Sequence variants of a minibinder against a bacterial MaoC-like domain-containing protein

The target was a MaoC-like domain-containing protein from bacteria.

Target sequence: MSRMREKAAQGLKAGDVFTVTRTFSQTETEAFGELTRDYNPVHYDPEFAGVRGFPQLILHGLLTAGMVCEVGGQLAWLATGMDFRFRGPVFFGDTITCTVTVTSVDQRGWAKAEALYTNQDGAVVVSAKMEGQLPRGEAQARLQERLEHGDPYNPLR

Starting binder sequence: DADDEGLYTPEEIAKLKKTAKAAEKEAKEAKAKGPSKENREDEKFFLRIRDTLQAIVDAWEKLQ

Folding the sequences together gives this model.
Amino acid sequence: MSRMREKAAQGLKAGDVFTVTRTFSQTETEAFGELTRDYNPVHYDPEFAGVRGFPQLILHGLLTAGMVCEVGGQLAWLATGMDFRFRGPVFFGDTITCTVTVTSVDQRGWAKAEALYTNQDGAVVVSAKMEGQLPRGEAQARLQERLEHGDPYNPLR
Amino acid sequence: DADDEGLYTPEEIAKLKKTAKAAEKEAKEAKAKGPSKENREDEKFFLRIRDTLQAIVDAWEKLQ
């Protein structure tokens, strides 16, 4: 059972922090482009990326930003709003750490969080704010029951 | 609540330290851009992250 699943079942509070880390490949970028139909040449054409001022191809911004979905999914978060700021490029082969900080949780389970995405050199490439509802009541009870039976729909351990 | 800090691995703590340092740098850069509402909001955002992460790191290190 993942630590994030445990915290979701126990209940989150302001100040809780979670990290996920990914290294992104060209193959993953191409798959994301196919899924989203985002064929911006900056992601595919090195000469176009060069004209835009990048030394190499860059990842789709939403592919990087989507790392927060690993956290939100493990927490069983029902997101209702996300605000992303793309602060720097992410290149193929970069290793990105997404750090999510819960900033508030009210008595109805409404939560806010902030995220910072840093590359292997410590540069901030994305920042984010998020809001939505954490599981509570029957949803929390169902999550706890699923965790007692091996968390059958979660391949992340 | 002290048990929450004990759940972090040393590798996770190292990531939080680096992220806190990155947030501090971004806060200083936002402040240096001038007193606009956007820059003040960015500075507050980054300082909030830095403070939260550093508090976790400090508590974890005391438990070692």

All structures and changes in binding described here were computed by structure prediction rather than measured.

(1) The first candidate, Leu7→Glu, was predicted to be neutral relative to the starting binder. In the binder's N-terminal loop, Leu7 had only grazed target Arg3, whereas glutamate formed a salt bridge with it. At the same time, binder Asp4 lost its salt bridge to target Lys7, so one charge pair may simply have been traded for another. The starting binder remained the parent, the design on which the next mutation was made.

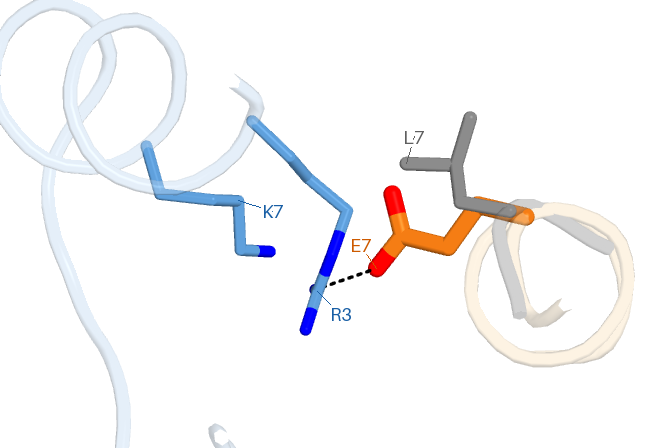
Leu7→Glu is shown with the old side chain in gray, the new one in orange and target Arg3 and Lys7 in blue. Throughout, dashed lines are the polar contacts of just the one model drawn; the text goes by what most predictions agree on, which may be fewer bonds.

(2) Thr19→Leu, in binder helix 1, was predicted to be strongly deleterious. The parent's threonine hydrogen-bonded to target Thr99 and rested against both Thr99 and Leu116 on the target's strands. With leucine, the binder could not be placed reliably on the target. Leucine is larger and has no hydroxyl, which suggested that this site favored a small side chain able to form a hydrogen bond. The mutation was discarded.

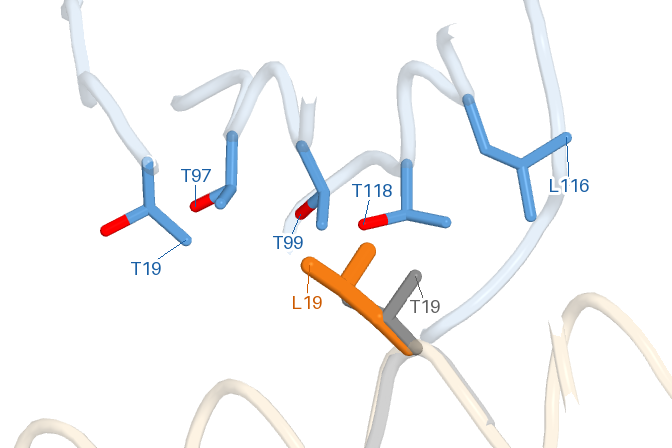
Binder Thr19→Leu is shown laid onto the parent's pose, with target Thr19, Thr97, Thr99, Leu116 and Thr118.

(3) With Glu26→Met, further along helix 1, the binder was predicted to bind more tightly. Both side chains lay against Val124 in a target loop, and binder Ile49 gained a contact with target Glu114. Methionine probably made a better neighbor for the nonpolar valine because it offered a similar reach without a carboxylate that needed to stay hydrated. This candidate became the parent.

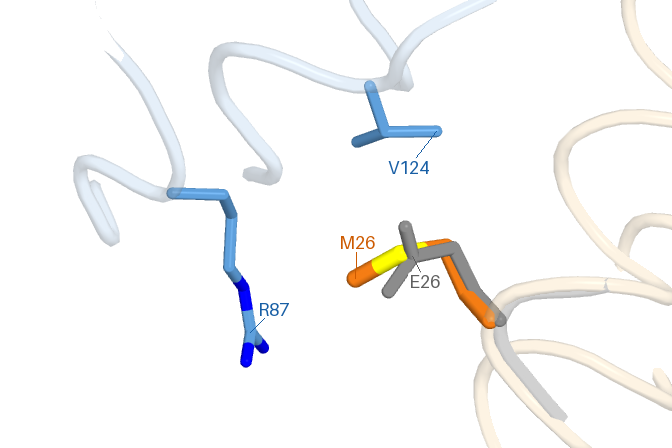
Glu26→Met is shown with target Arg87 and Val124.

(4) Phe46→Trp, in binder helix 2, was predicted to weaken binding greatly. The phenyl ring had been seated against target Arg87 and Leu116, but the tryptophan candidate gave no dependable model of the complex. Since both residues are aromatic, the likely difficulty was fitting the larger indole ring into the same space. Phe46 was kept.

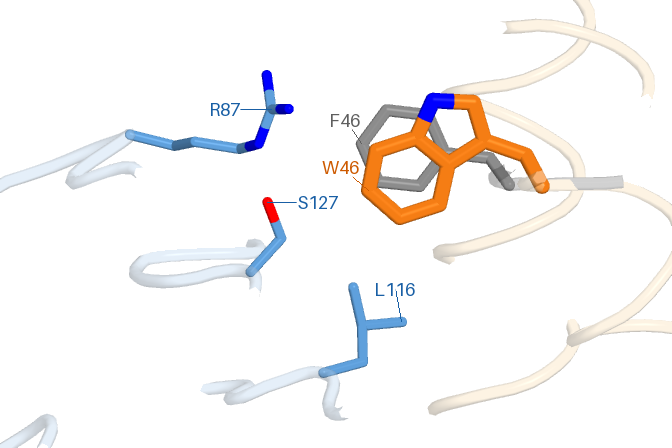
Phe46→Trp is shown with target Arg87, Leu116 and Ser127.

(5) Asp1→Ser and Lys18→Val, introduced together, were predicted to be beneficial. At the binder's N terminus, Asp1 had made no consistent contact, whereas Ser1 lay against target Gly15 and shared a main-chain hydrogen bond with it. In helix 1, Lys18 had hydrogen-bonded to the backbone of target Gln120, whereas Val18 only brushed target Gly122. The new terminal contact may have outweighed the lost bond, but neither mutation was examined alone, so the gain could be assigned only to the pair. Both were carried forward.

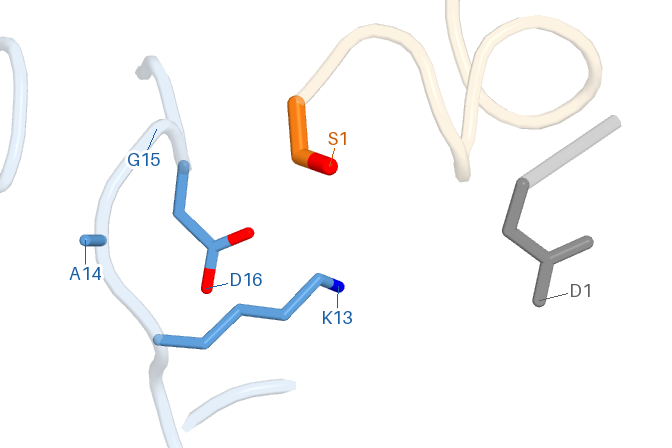
Asp1→Ser is shown with the previous binder laid onto the new pose, beside target Lys13, Ala14, Gly15 and Asp16.

(6) The charge reversal Arg48→Glu, in helix 2, left predicted binding essentially unchanged. It replaced a salt bridge to target Glu114 with two negative charges in proximity, while binder Met26 picked up a contact with target Arg87. Such a reversal would ordinarily be unfavorable, and the contacts did not fully explain its tolerance here. The salt bridge may have contributed little. The parent kept Arg48.

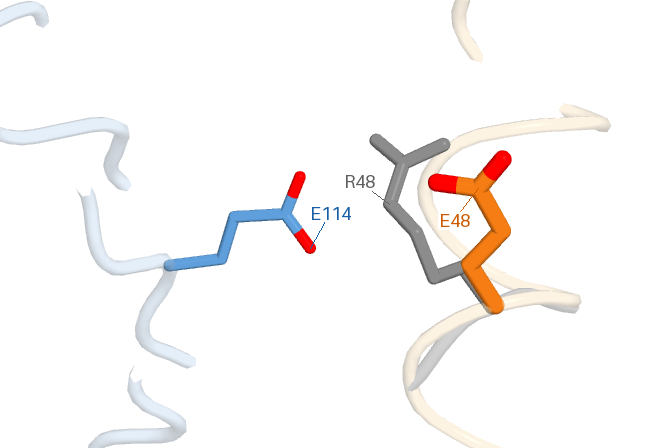
Arg48→Glu is shown with target Glu114.

(7) Tighter binding was predicted for Phe45→Met, also in helix 2. Phenylalanine had contacted target Glu114, Ser127 and Lys129, and methionine retained the contacts with Glu114 and Lys129. Elsewhere, binder Met26 came to rest against target Arg87, and binder Lys33 brought its own positive charge near that arginine. A flexible side chain may have fitted along the long, charged target residues more readily than a rigid ring, allowing the helices to settle slightly differently. Met45 was adopted into the parent.

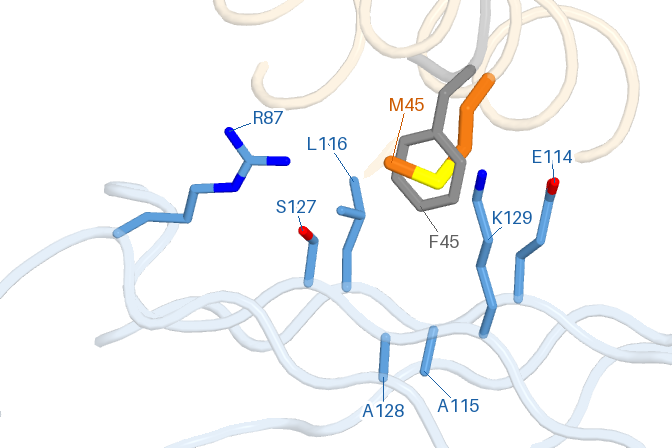
Phe45→Met is shown with target Arg87, Glu114, Ala115, Leu116, Ser127, Ala128 and Lys129.

(8) Leu53→Asn, in helix 2, was predicted to be beneficial. Leucine had packed against target Val17 and Thr99. Asparagine stayed against Val17, gave up Thr99 and formed a hydrogen bond to target Thr101. New contacts also appeared between binder Lys15 and target Thr19, and between binder Phe46 and target Ser127. The threonines on these strands present hydroxyl as well as methyl groups, which could explain a preference for a compact polar side chain over a purely hydrophobic one. This candidate replaced the parent.

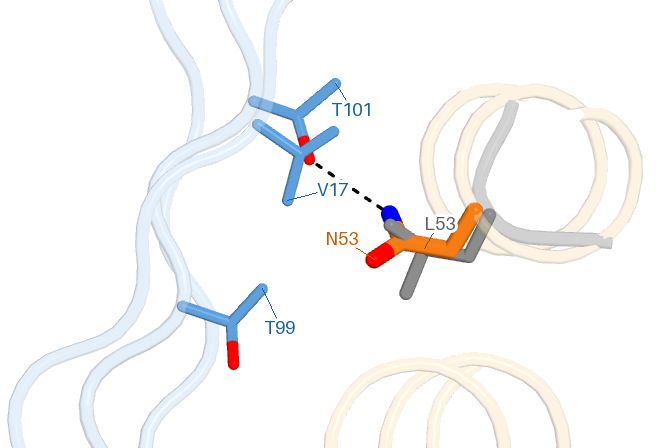
Leu53→Asn is shown with target Val17, Thr99 and Thr101.

(9) Lys44→Glu was predicted to be neutral. Although this position lay in helix 2 beside binder residues that met the target, neither lysine nor glutamate made a persistent contact there. Its charge therefore appeared to matter little to the interface, and the mutation was not retained.

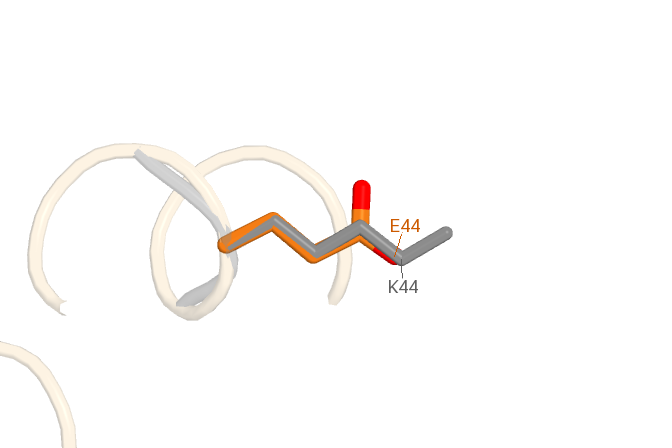
Lys44→Glu is shown, with no target residue near enough to be drawn.

(10) The Glu24→Asp candidate was predicted to bind about as well as the parent. The mutation shortened an acidic side chain in helix 1 while preserving its charge. Neither form engaged the target in any lasting way, consistent with the absence of an effect. The parent was unchanged.

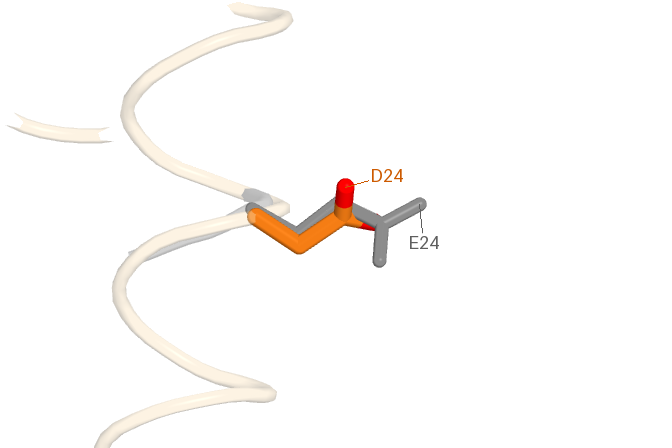
Glu24→Asp is shown, with no target residue within drawing range.

(11) Ile49→Arg, in helix 2, was predicted to be highly deleterious. Isoleucine had packed against target Glu114 and Leu116, and no reliable binding arrangement was obtained with arginine. Although arginine could in principle have paired with the target glutamate, the site probably needed a compact nonpolar side chain against the target leucine, where a long, charged group would be hard to accommodate. Ile49 was kept.

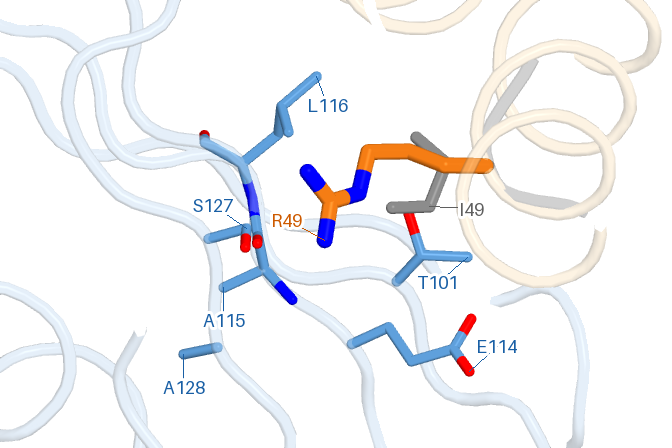
Ile49→Arg is shown laid onto the parent's pose, with target Thr101, Glu114, Ala115, Leu116, Ser127 and Ala128.

(12) A candidate combining Arg48→Asn and Asn53→Trp in helix 2 was predicted to bind far more weakly. In the parent, Arg48 formed a salt bridge with target Glu114, while Asn53 touched target Val17 and hydrogen-bonded to target Thr101. The double mutant's placement was too uncertain for contacts to be assigned. Because loss of the salt bridge had been tolerated in candidate 6, the bulky tryptophan was the more plausible cause, but the two effects were not separated. Neither mutation was carried forward.

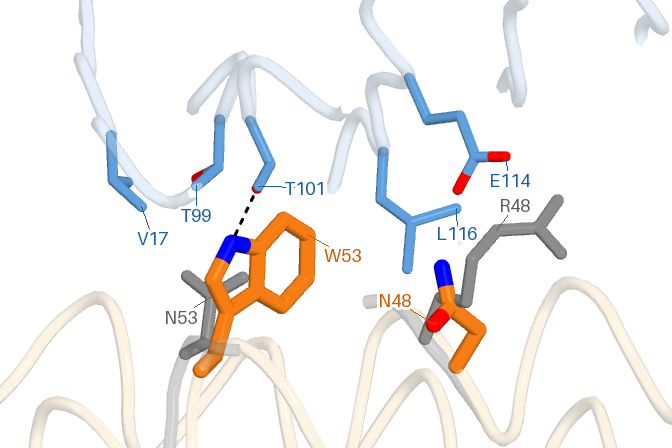
Asn53→Trp and Arg48→Asn are shown with target Val17, Thr99, Thr101, Glu114 and Leu116.

(13) Glu5→Ala, in the binder's N-terminal loop, was predicted to be beneficial. Neither residue held a steady contact with the target, so the contacts did not explain the gain. An indirect effect of removing a charge from this acidic loop was possible but remained conjecture. The Ala5 candidate became the parent.

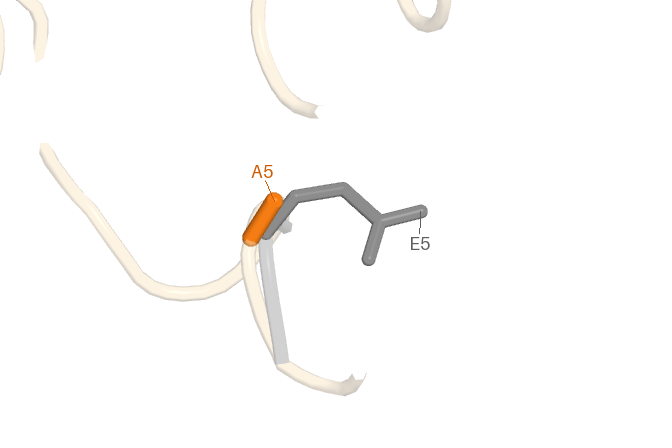
Glu5→Ala is shown, with no target residue close enough to appear.

(14) Little change in binding was predicted for Lys15→Thr, in helix 1. Lysine had stretched across target Thr19 and Thr97 and hydrogen-bonded to target Thr21, whereas the shorter threonine reached only target Thr19. Meanwhile, binder Tyr8 gained packing against target Arg3 and Val17, which may have offset the losses. The parent retained Lys15.

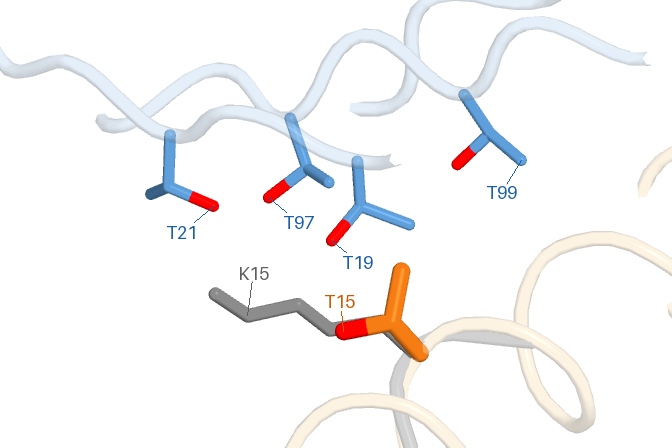
Lys15→Thr is shown with target Thr19, Thr21, Thr97 and Thr99.

(15) Ala23→Leu, in helix 1, was predicted to be deleterious. Alanine had scarcely reached target Leu116, whereas leucine packed against it, as did binder Met26, and binder Ile49 gained a contact with target Thr101. However, binder Phe46 lost its contact with target Leu116, and binder Asp42 lost its salt bridge to target Arg87. Binder Lys33 was also no longer near that arginine. The added bulk seemed to have displaced helix 2 from contacts more valuable than those gained, and Ala23 was kept.

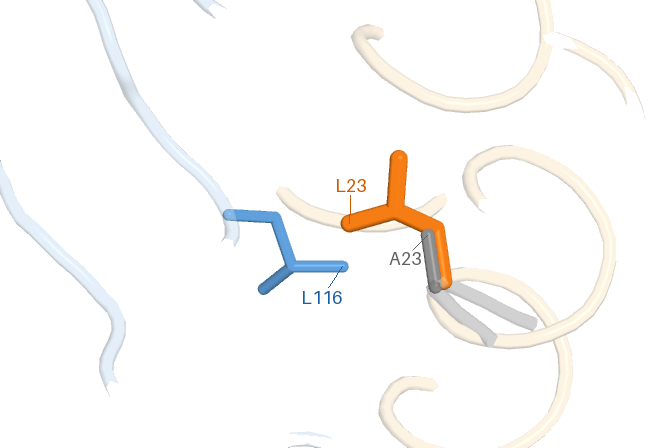
Ala23→Leu is shown with target Leu116.

(16) The Ile49→His candidate was predicted to bind more weakly. Histidine preserved isoleucine's contacts with target Glu114 and Leu116 and added target Ala115, while binder Glu38 formed a salt bridge with target Arg85. In exchange, binder Met26 and Lys33 drew away from target Arg87, and binder Phe46 lost target Ser127. Histidine was less disruptive than arginine had been, but both results suggested that a larger, more polar side chain suited this site less well than isoleucine. The mutation was discarded.

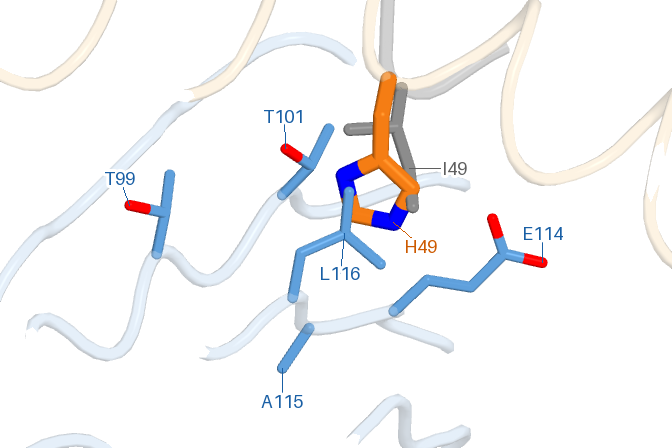
Ile49→His is shown with target Thr99, Thr101, Glu114, Ala115 and Leu116.

The best design overall was candidate 13, which carried Asp1→Ser, Glu5→Ala, Lys18→Val, Glu26→Met, Phe45→Met and Leu53→Asn. It was predicted to bind far more tightly than the starting binder, and its interface was modelled with confidence.

Final binder sequence: SADDAGLYTPEEIAKLKVTAKAAEKMAKEAKAKGPSKENREDEKMFLRIRDTNQAIVDAWEKLQ

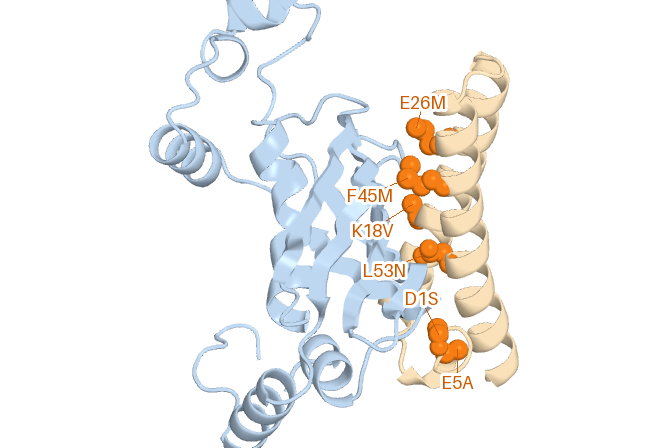
The whole final complex is shown with the target in pale blue, the binder in pale orange and the side chains that differ from the starting binder as orange spheres.

Taken together, the predictions favored a binder whose two helices fitted closely over the target's strands, centered on target Leu116 and the nearby threonines. Binder positions 19, 46 and 49 appeared to carry this interface, with a small hydrogen-bonding threonine at 19, a phenyl ring at 46 and a compact aliphatic isoleucine at 49. Alanine at binder position 23 seemed to leave them room. Around this center, the predictions preferred flexible, nonpolar methionines at position 26, against target Arg87 and Val124, and at position 45, against target Glu114 and Lys129. At position 53 they preferred an asparagine able to hydrogen-bond to target Thr101. Binder Ser1 and Val18 were favored as a pair, and Ala5 for no evident structural reason.

The predictions disfavored added bulk at binder positions 19, 23 and 46, and possibly at 53, as well as charged or polar replacements at 49. The salt bridge from binder Asp42 to target Arg87 appeared worth preserving, although it was never tested alone. By contrast, adding a salt bridge at binder position 7 or removing one at 48 made little difference, as did the mutations at 15, 24 and 44. Predicted binding thus seemed to depend more on the size and polarity of the central side chains than on additional charge pairs.